The target is phosphoribosylpyrophosphate synthetase from Paraflavitalea, possibly a single domain of it: MSDIQSVELPYLKSLSHCLDKIKTGGYTENFKVVNNELFSVHRKQVYQPTEIKVMNTFRFERLSDPGEKVVMYIIETCDGLKGTMVEPYNRYKDPGVEAFIVAVNNLGSKLNKK

The starting design is a 69-residue minibinder: PNLEELTVEQLFDGQIEAGDEARTEKAFQKSAAEFARVYKKKGLSDEEISRAIANMRAVFQVMQFLRNQ

Backbone model:
Amino acid sequence: MSDIQSVELPYLKSLSHCLDKIKTGGYTENFKVVNNELFSVHRKQVYQPTEIKVMNTFRFERLSDPGEKVVMYIIETCDGLKGTMVEPYNRYKDPGVEAFIVAVNNLGSKLNKK
Amino acid sequence: PNLEELTVEQLFDGQIEAGDEARTEKAFQKSAAEFARVYKKKGLSDEEISRAIANMRAVFQVMQFLRNQ
């Protein structure tokens, strides 16, 4: 197989191009979940579920691993930081990330309507 | 560059930013149909095409999110 067909290109470029566009839109921070807390990679700040809001989520297919998806979370923090977290969705998903997101959704809908 | 090197973003960028929601959905469906037609001829399975179109939809949704910010 000498030809890299556009099959791989659309899937790889879809996520990376969306990340570039999201960054240009002001979401420049990278987040990850560590020990049930959200860590900002660049600011080196730690946030609890009550201190952040998930503005949206987008799911991308991974054709190289059928059935797998990658989820991009769009996140804003109470102190005004804006960024993303990109995580596996299905087989390789991190239970800590999932639990954190559930906590955000539950607490945000209950506490911070204002 | 040929169709094999075009990104989903490049195919939709101007169309997604056209403003009218109905027109942008119609433009998406037209682009997705053309993608399917081209890549079926290139040997992609219906399943592979469906997953690629799901990613085109994800790009479309991200662009709509950014437009509404």

The site on the target combines a helical stretch, including Pro10, Ser14, His17, Cys18, Lys21 and Ile22, with strand residues such as Phe58, Phe60 and Glu61. The binder lays its third helix across both. All structures and binding effects here come from computational prediction, not measurement. Each round places substitutions in the template, the best binder so far, and compares the result with it.

Round 1 tests V62W. Val62, in the third helix, rests against the target's Cys18, Ile22 and Phe58. The result is a large predicted loss, with no reliable binding pose. A space that suits a small, branched side chain probably cannot hold an indole ring.

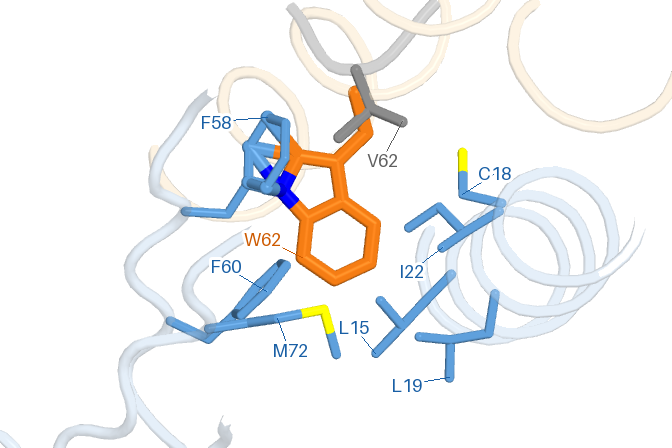
V62W, with the old side chain in gray, the new one in orange and target residues, including Cys18, Ile22 and Phe58, in blue. Each close-up shows one of several predicted models, with close polar atoms joined by dashes; the text follows the consensus of the predictions, so the two can differ.

Round 2 makes Q69M at the binder's C-terminus, where glutamine hydrogen-bonds to target Tyr27. It is predicted to destabilize the complex. Methionine still touches the tyrosine, but nonpolar contact apparently fails to replace the hydrogen bond. Binder Thr7 also leaves target His17.

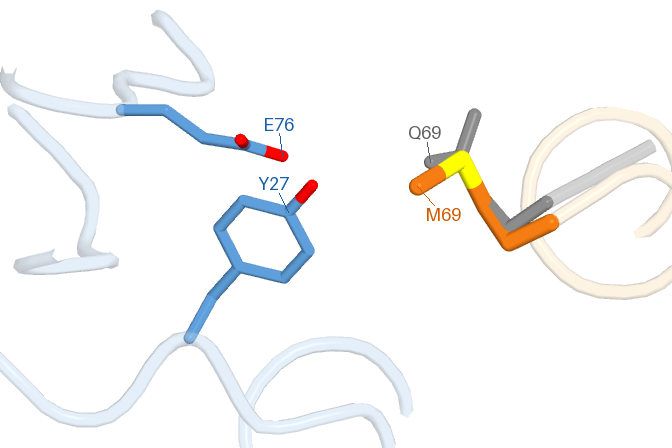
Q69M beside target Tyr27 and Glu76.

Round 3 combines E4D+M63L. Binder Glu4 only grazes target Gln5, while Met63 lies against target Lys21. A predicted loss follows. The pose shifts, Asp4 merely brushes target Pro10, and Leu63 finds no lasting partner. Leucine may lack the reach to meet the lysine, although either substitution could be responsible.

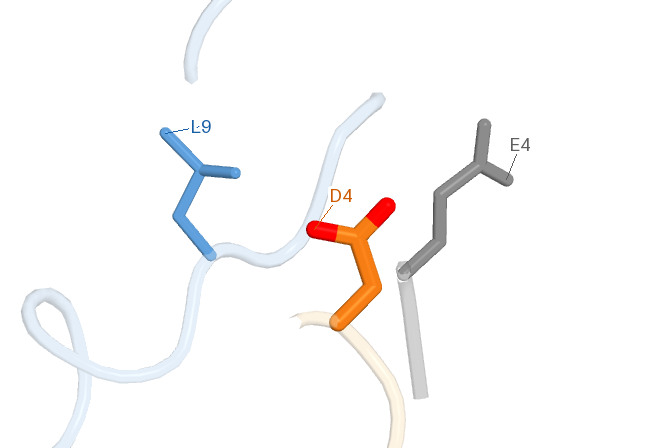
E4D near target Leu9, with the old binder superimposed on the new pose.

In round 4, E9T+Q69W replaces the binder's Glu9, which forms a salt bridge with target Lys21, and Gln69, the partner of target Tyr27. The pair is predicted to destabilize the complex. Thr9 meets target His17, and Trp69 hardly reaches target Gly25. Giving up both polar interactions is a plausible cause.

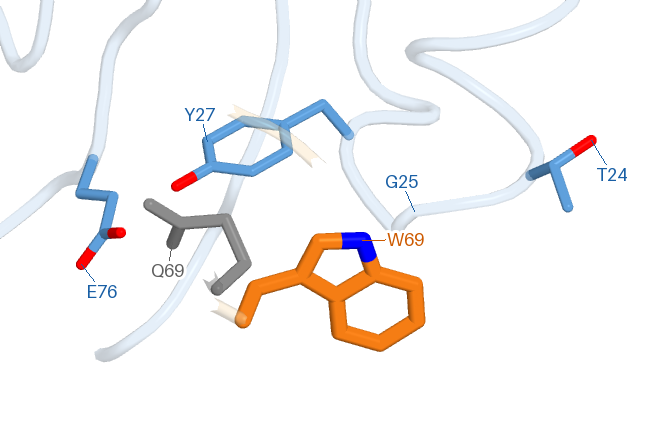
Q69W with target Thr24, Gly25, Tyr27 and Glu76.

Round 5 tries T7S+M63F, at binder residues touching target His17 and Lys21, respectively. Predicted binding is essentially unchanged, so the template stays. Ser7 loses the histidine and binder Glu9 loses its salt bridge, but Phe63 keeps the Lys21 contact. An aromatic ring can probably cover the lysine's hydrocarbon stem much as methionine does.

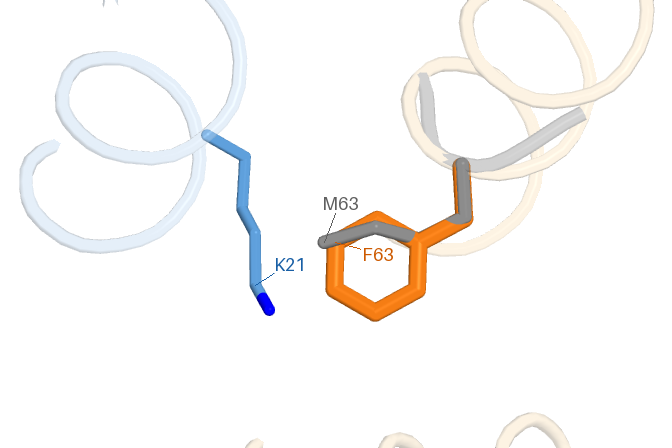
M63F beside target Lys21.

Round 6 pairs T7S+V59L, changing the His17-facing threonine and a third-helix valine that sits on target Ser14 and Cys18. This gives a predicted loss. Ser7 again lacks a partner, and Leu59 trades Ser14 for target His17 and Lys21 while keeping Cys18. Since T7S was tolerated in round 5, the longer leucine is the likelier culprit.

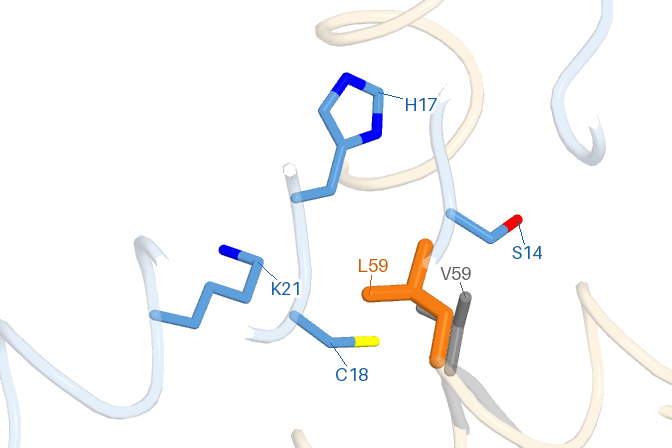
V59L among target Ser14, His17, Cys18 and Lys21.

Round 7 puts T7Q alone into the binder's N-terminal loop, where threonine meets target His17. The predicted effect is neutral, and the template is retained. Gln7 makes no persistent contact, but binder Glu4 and Glu5 now reach target Pro10 and His17, perhaps compensating.

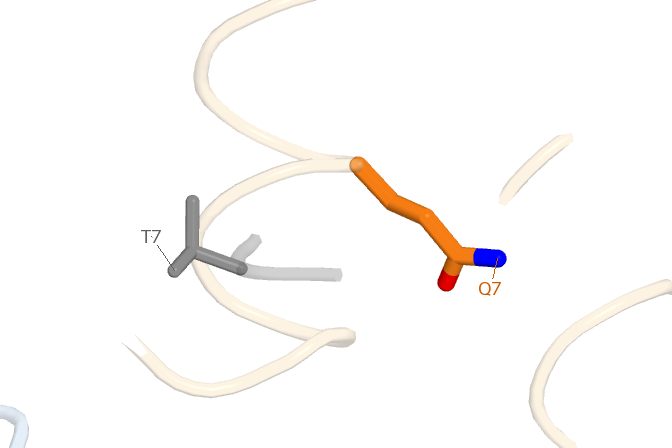
T7Q, with the old binder superimposed on the new pose and no target residue close enough to draw.

Round 8 tests N55T+V59L. Binder Asn55 contacts target Phe60 and Glu61 and hydrogen-bonds to the Glu61 backbone, while Val59 covers target Ser14 and Cys18. The predicted loss is large, and no dependable pose emerges. Round 6 kept a pose with V59L, which casts suspicion on N55T. Threonine is shorter than asparagine, is branched close to the helix backbone and may miss the hydrogen bond.

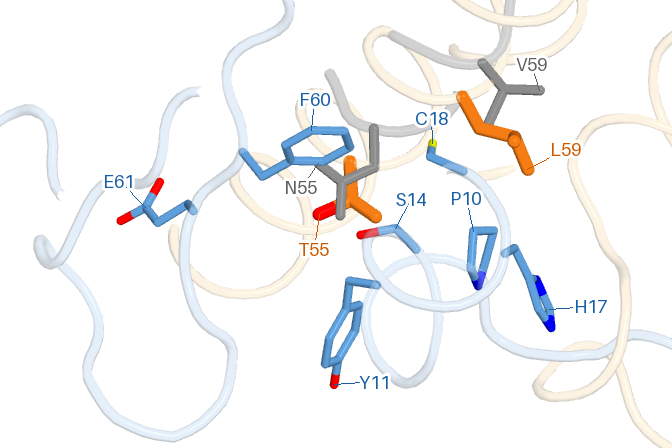
N55T+V59L with target residues including Ser14, Cys18, Phe60 and Glu61.

Round 9 introduces I16A+F65W. Ile16, in the first helix, has no regular target partner. Phe65, in the third, lies among target Ile22, Tyr27, Met55, Asn56, Phe58 and Ile74. The pair is predicted to stabilize the complex and becomes the template. Trp65 contacts Tyr27, Asn56, Phe58 and Ile74, while Ala16 stays clear of the target. The broader ring may fill this largely hydrophobic patch better, though its effect is not isolated. The predicted gain comes despite the loss of binder Glu9's salt bridge.

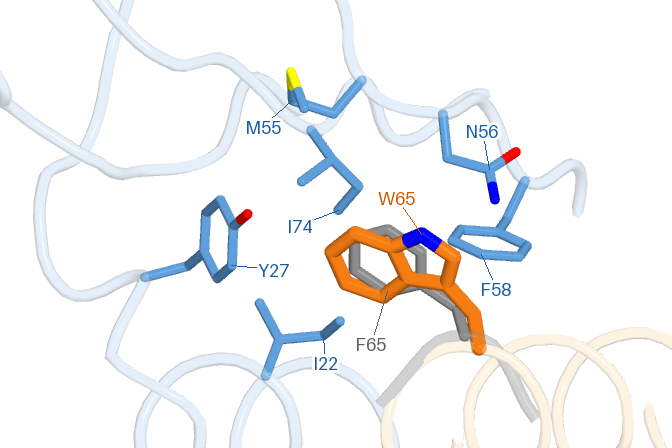
F65W amid target Ile22, Tyr27, Met55, Asn56, Phe58 and Ile74.

Round 10 applies V62A+M63P to the valine on target Cys18, Ile22 and Phe58 and the methionine on target Lys21. A large predicted loss results, with no credible pose. Alanine would leave a hydrophobic space underfilled, and proline, lacking a backbone NH, would disturb the helix. Either could suffice.

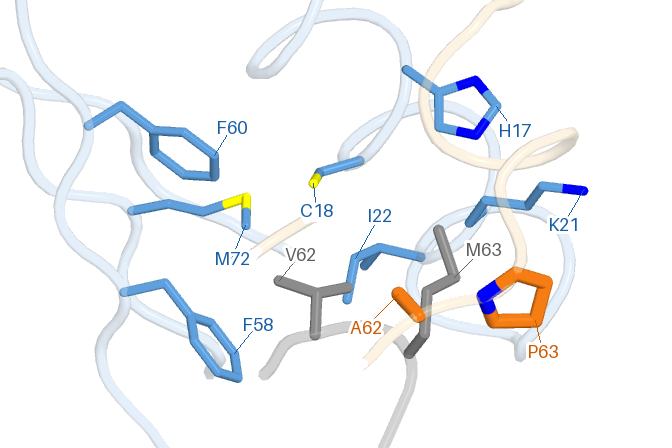
V62A+M63P superimposed on the earlier pose, with target residues including Cys18, Lys21, Ile22 and Phe58.

Round 11 makes S31A+E48I in the second and third helices, where neither original residue consistently touches the target. This is a predicted gain, and both substitutions enter the template. Ile48 meets target Leu63, while Ala31 remains out of contact. The pose also shifts, bringing in the first helix: binder Glu9 meets target Leu9, Ala16 rests on target His17, and Asp20 hydrogen-bonds to that histidine. The new hydrophobic contact, alanine's preference for helices and the repositioning could all contribute.

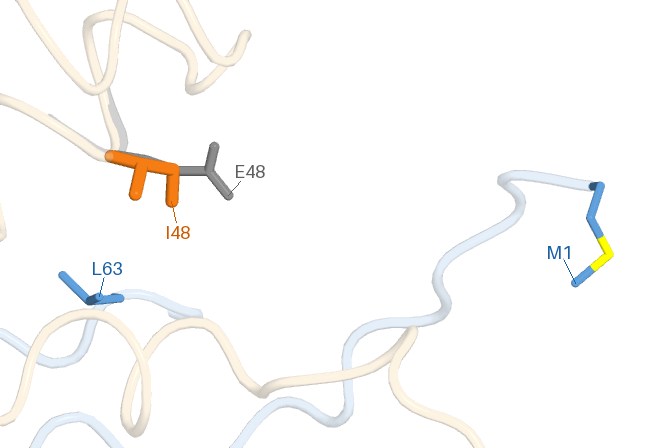
E48I with target Met1 and Leu63.

Round 12 tests T7S by itself, on a template whose Thr7 no longer contacts the target. It is predicted to destabilize the complex. Ser7 has no partner either, but the pose moves and the first helix's new contacts with target Leu9 and His17 disappear. Local contacts do not explain this, and the contrast with round 5 suggests that the effect depends on the surrounding sequence.

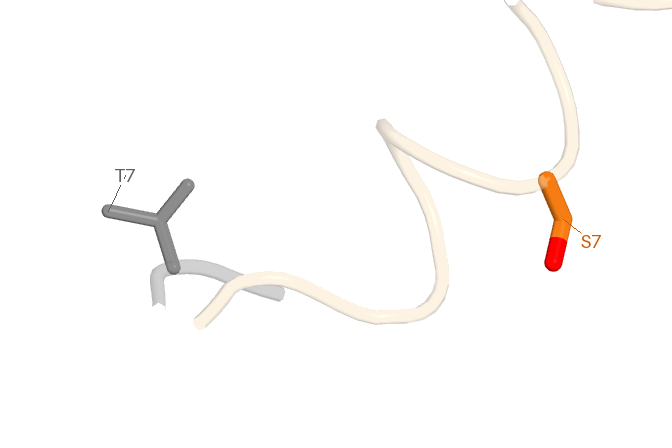
T7S, with the old binder superimposed on the new pose and no target residue within drawing range.

Round 13 combines I48L+A58P, at third-helix residues touching target Leu63 and Phe60, respectively. The pair is predicted to destabilize the complex severely. In a shifted pose, Leu48 meets target Leu9, Pro58 meets target Arg59 and Phe60, and the first helix loses its hold on Leu9 and His17. Proline probably distorts the main binding helix, though I48L may share the blame.

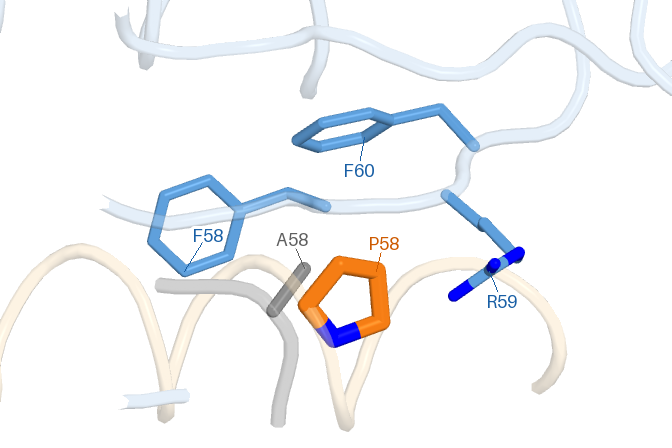
A58P beside target Phe58, Arg59 and Phe60.

Round 14 makes Y39L in the second helix, where tyrosine has had no stable target contact since the pose shifted in round 11. A predicted gain makes this the new template. Leu39 also stays off the target, but binder Phe12 now reaches target Leu9, and binder Ala52 and Asn55 reach target Pro10. The effect seems indirect, with the smaller side chain perhaps letting the helices settle against the site.

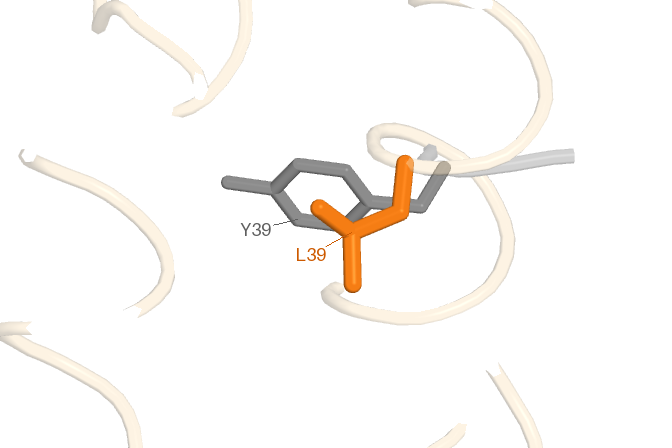
Y39L, with no target residue near enough to show.

Round 15 tries K26E+I53V, at binder positions without sustained target contacts. Predicted binding hardly moves, and neither substitution is kept. Both new residues remain off the interface, which may explain the tolerance. Elsewhere, binder Glu9 forms a salt bridge with target Lys13 and binder Asp13 touches that lysine, without evident benefit.

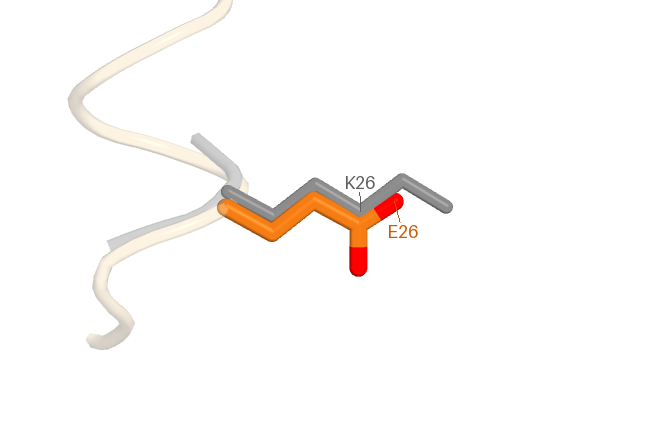
K26E, with no target residue close enough to draw.

Round 16 tests K26E+A52S, changing the same noncontacting lysine and the alanine against target Pro10. There is no appreciable predicted change, so the template stands. Glu26 has no partner, and Ser52 preserves the Pro10 contact, probably because serine is nearly as small as alanine.

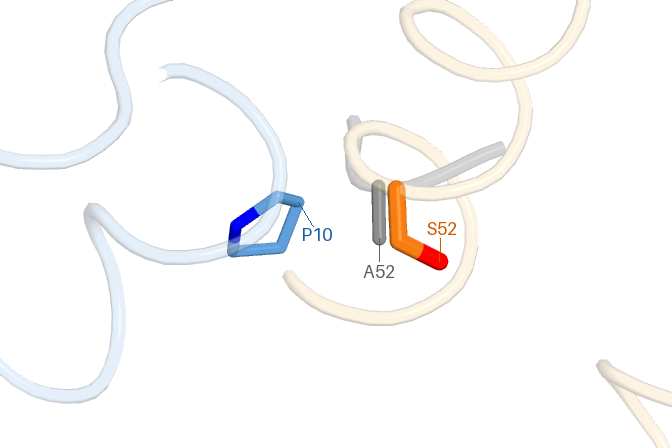
A52S beside target Pro10.

The best design carries I16A+S31A+Y39L+E48I+F65W and shows a large predicted gain over the start, with a confidently modelled interface: PNLEELTVEQLFDGQAEAGDEARTEKAFQKAAAEFARVLKKKGLSDEIISRAIANMRAVFQVMQWLRNQ

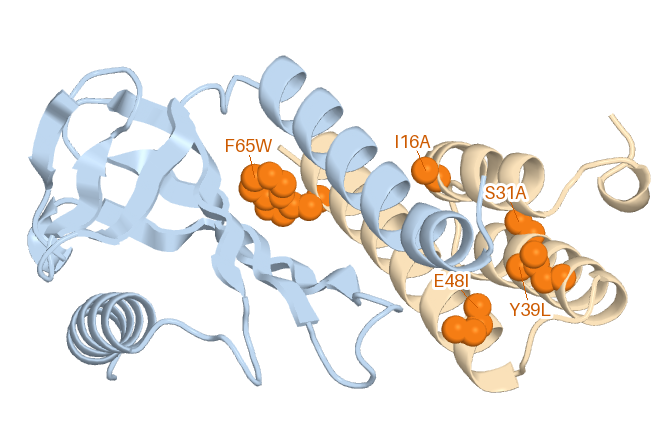
The final complex, with the target in pale blue, the binder in pale orange and side chains that differ from the start as orange spheres.

The predictions favor an unbroken third helix with side chains matched to the space available. Binder position 65 suits a large aromatic, here tryptophan, against target Ile22, Tyr27, Phe58 and Ile74. Compact valines suit position 59, on target Ser14 and Cys18, and position 62, on target Cys18, Ile22 and Phe58. Binder Met63 and Leu66 cover target Lys21, small residues fit at 52 and 58, and Asn55 supplies the hydrogen bond to the target's Glu61 backbone.

The first helix adds a second contact surface in the final model. Binder Phe12 lies on target Leu9 and Pro10, and Ala16 on target His17. Acidic residues complement the target's basic ones, with binder Asp13 pairing with Lys13 and Asp20 engaging His17 and Lys21. Binder Ala31, Leu39 and Ile48 have no steady target contacts in this model, so any help they give is probably indirect.

The predictions argue against tryptophan at binder position 62, serine at 7 in the later pose, and hydrophobic replacements for Gln69, at least in the starting pose. Judging from paired substitutions, they also disfavor leucine at 59, threonine at 55 and proline within the third helix.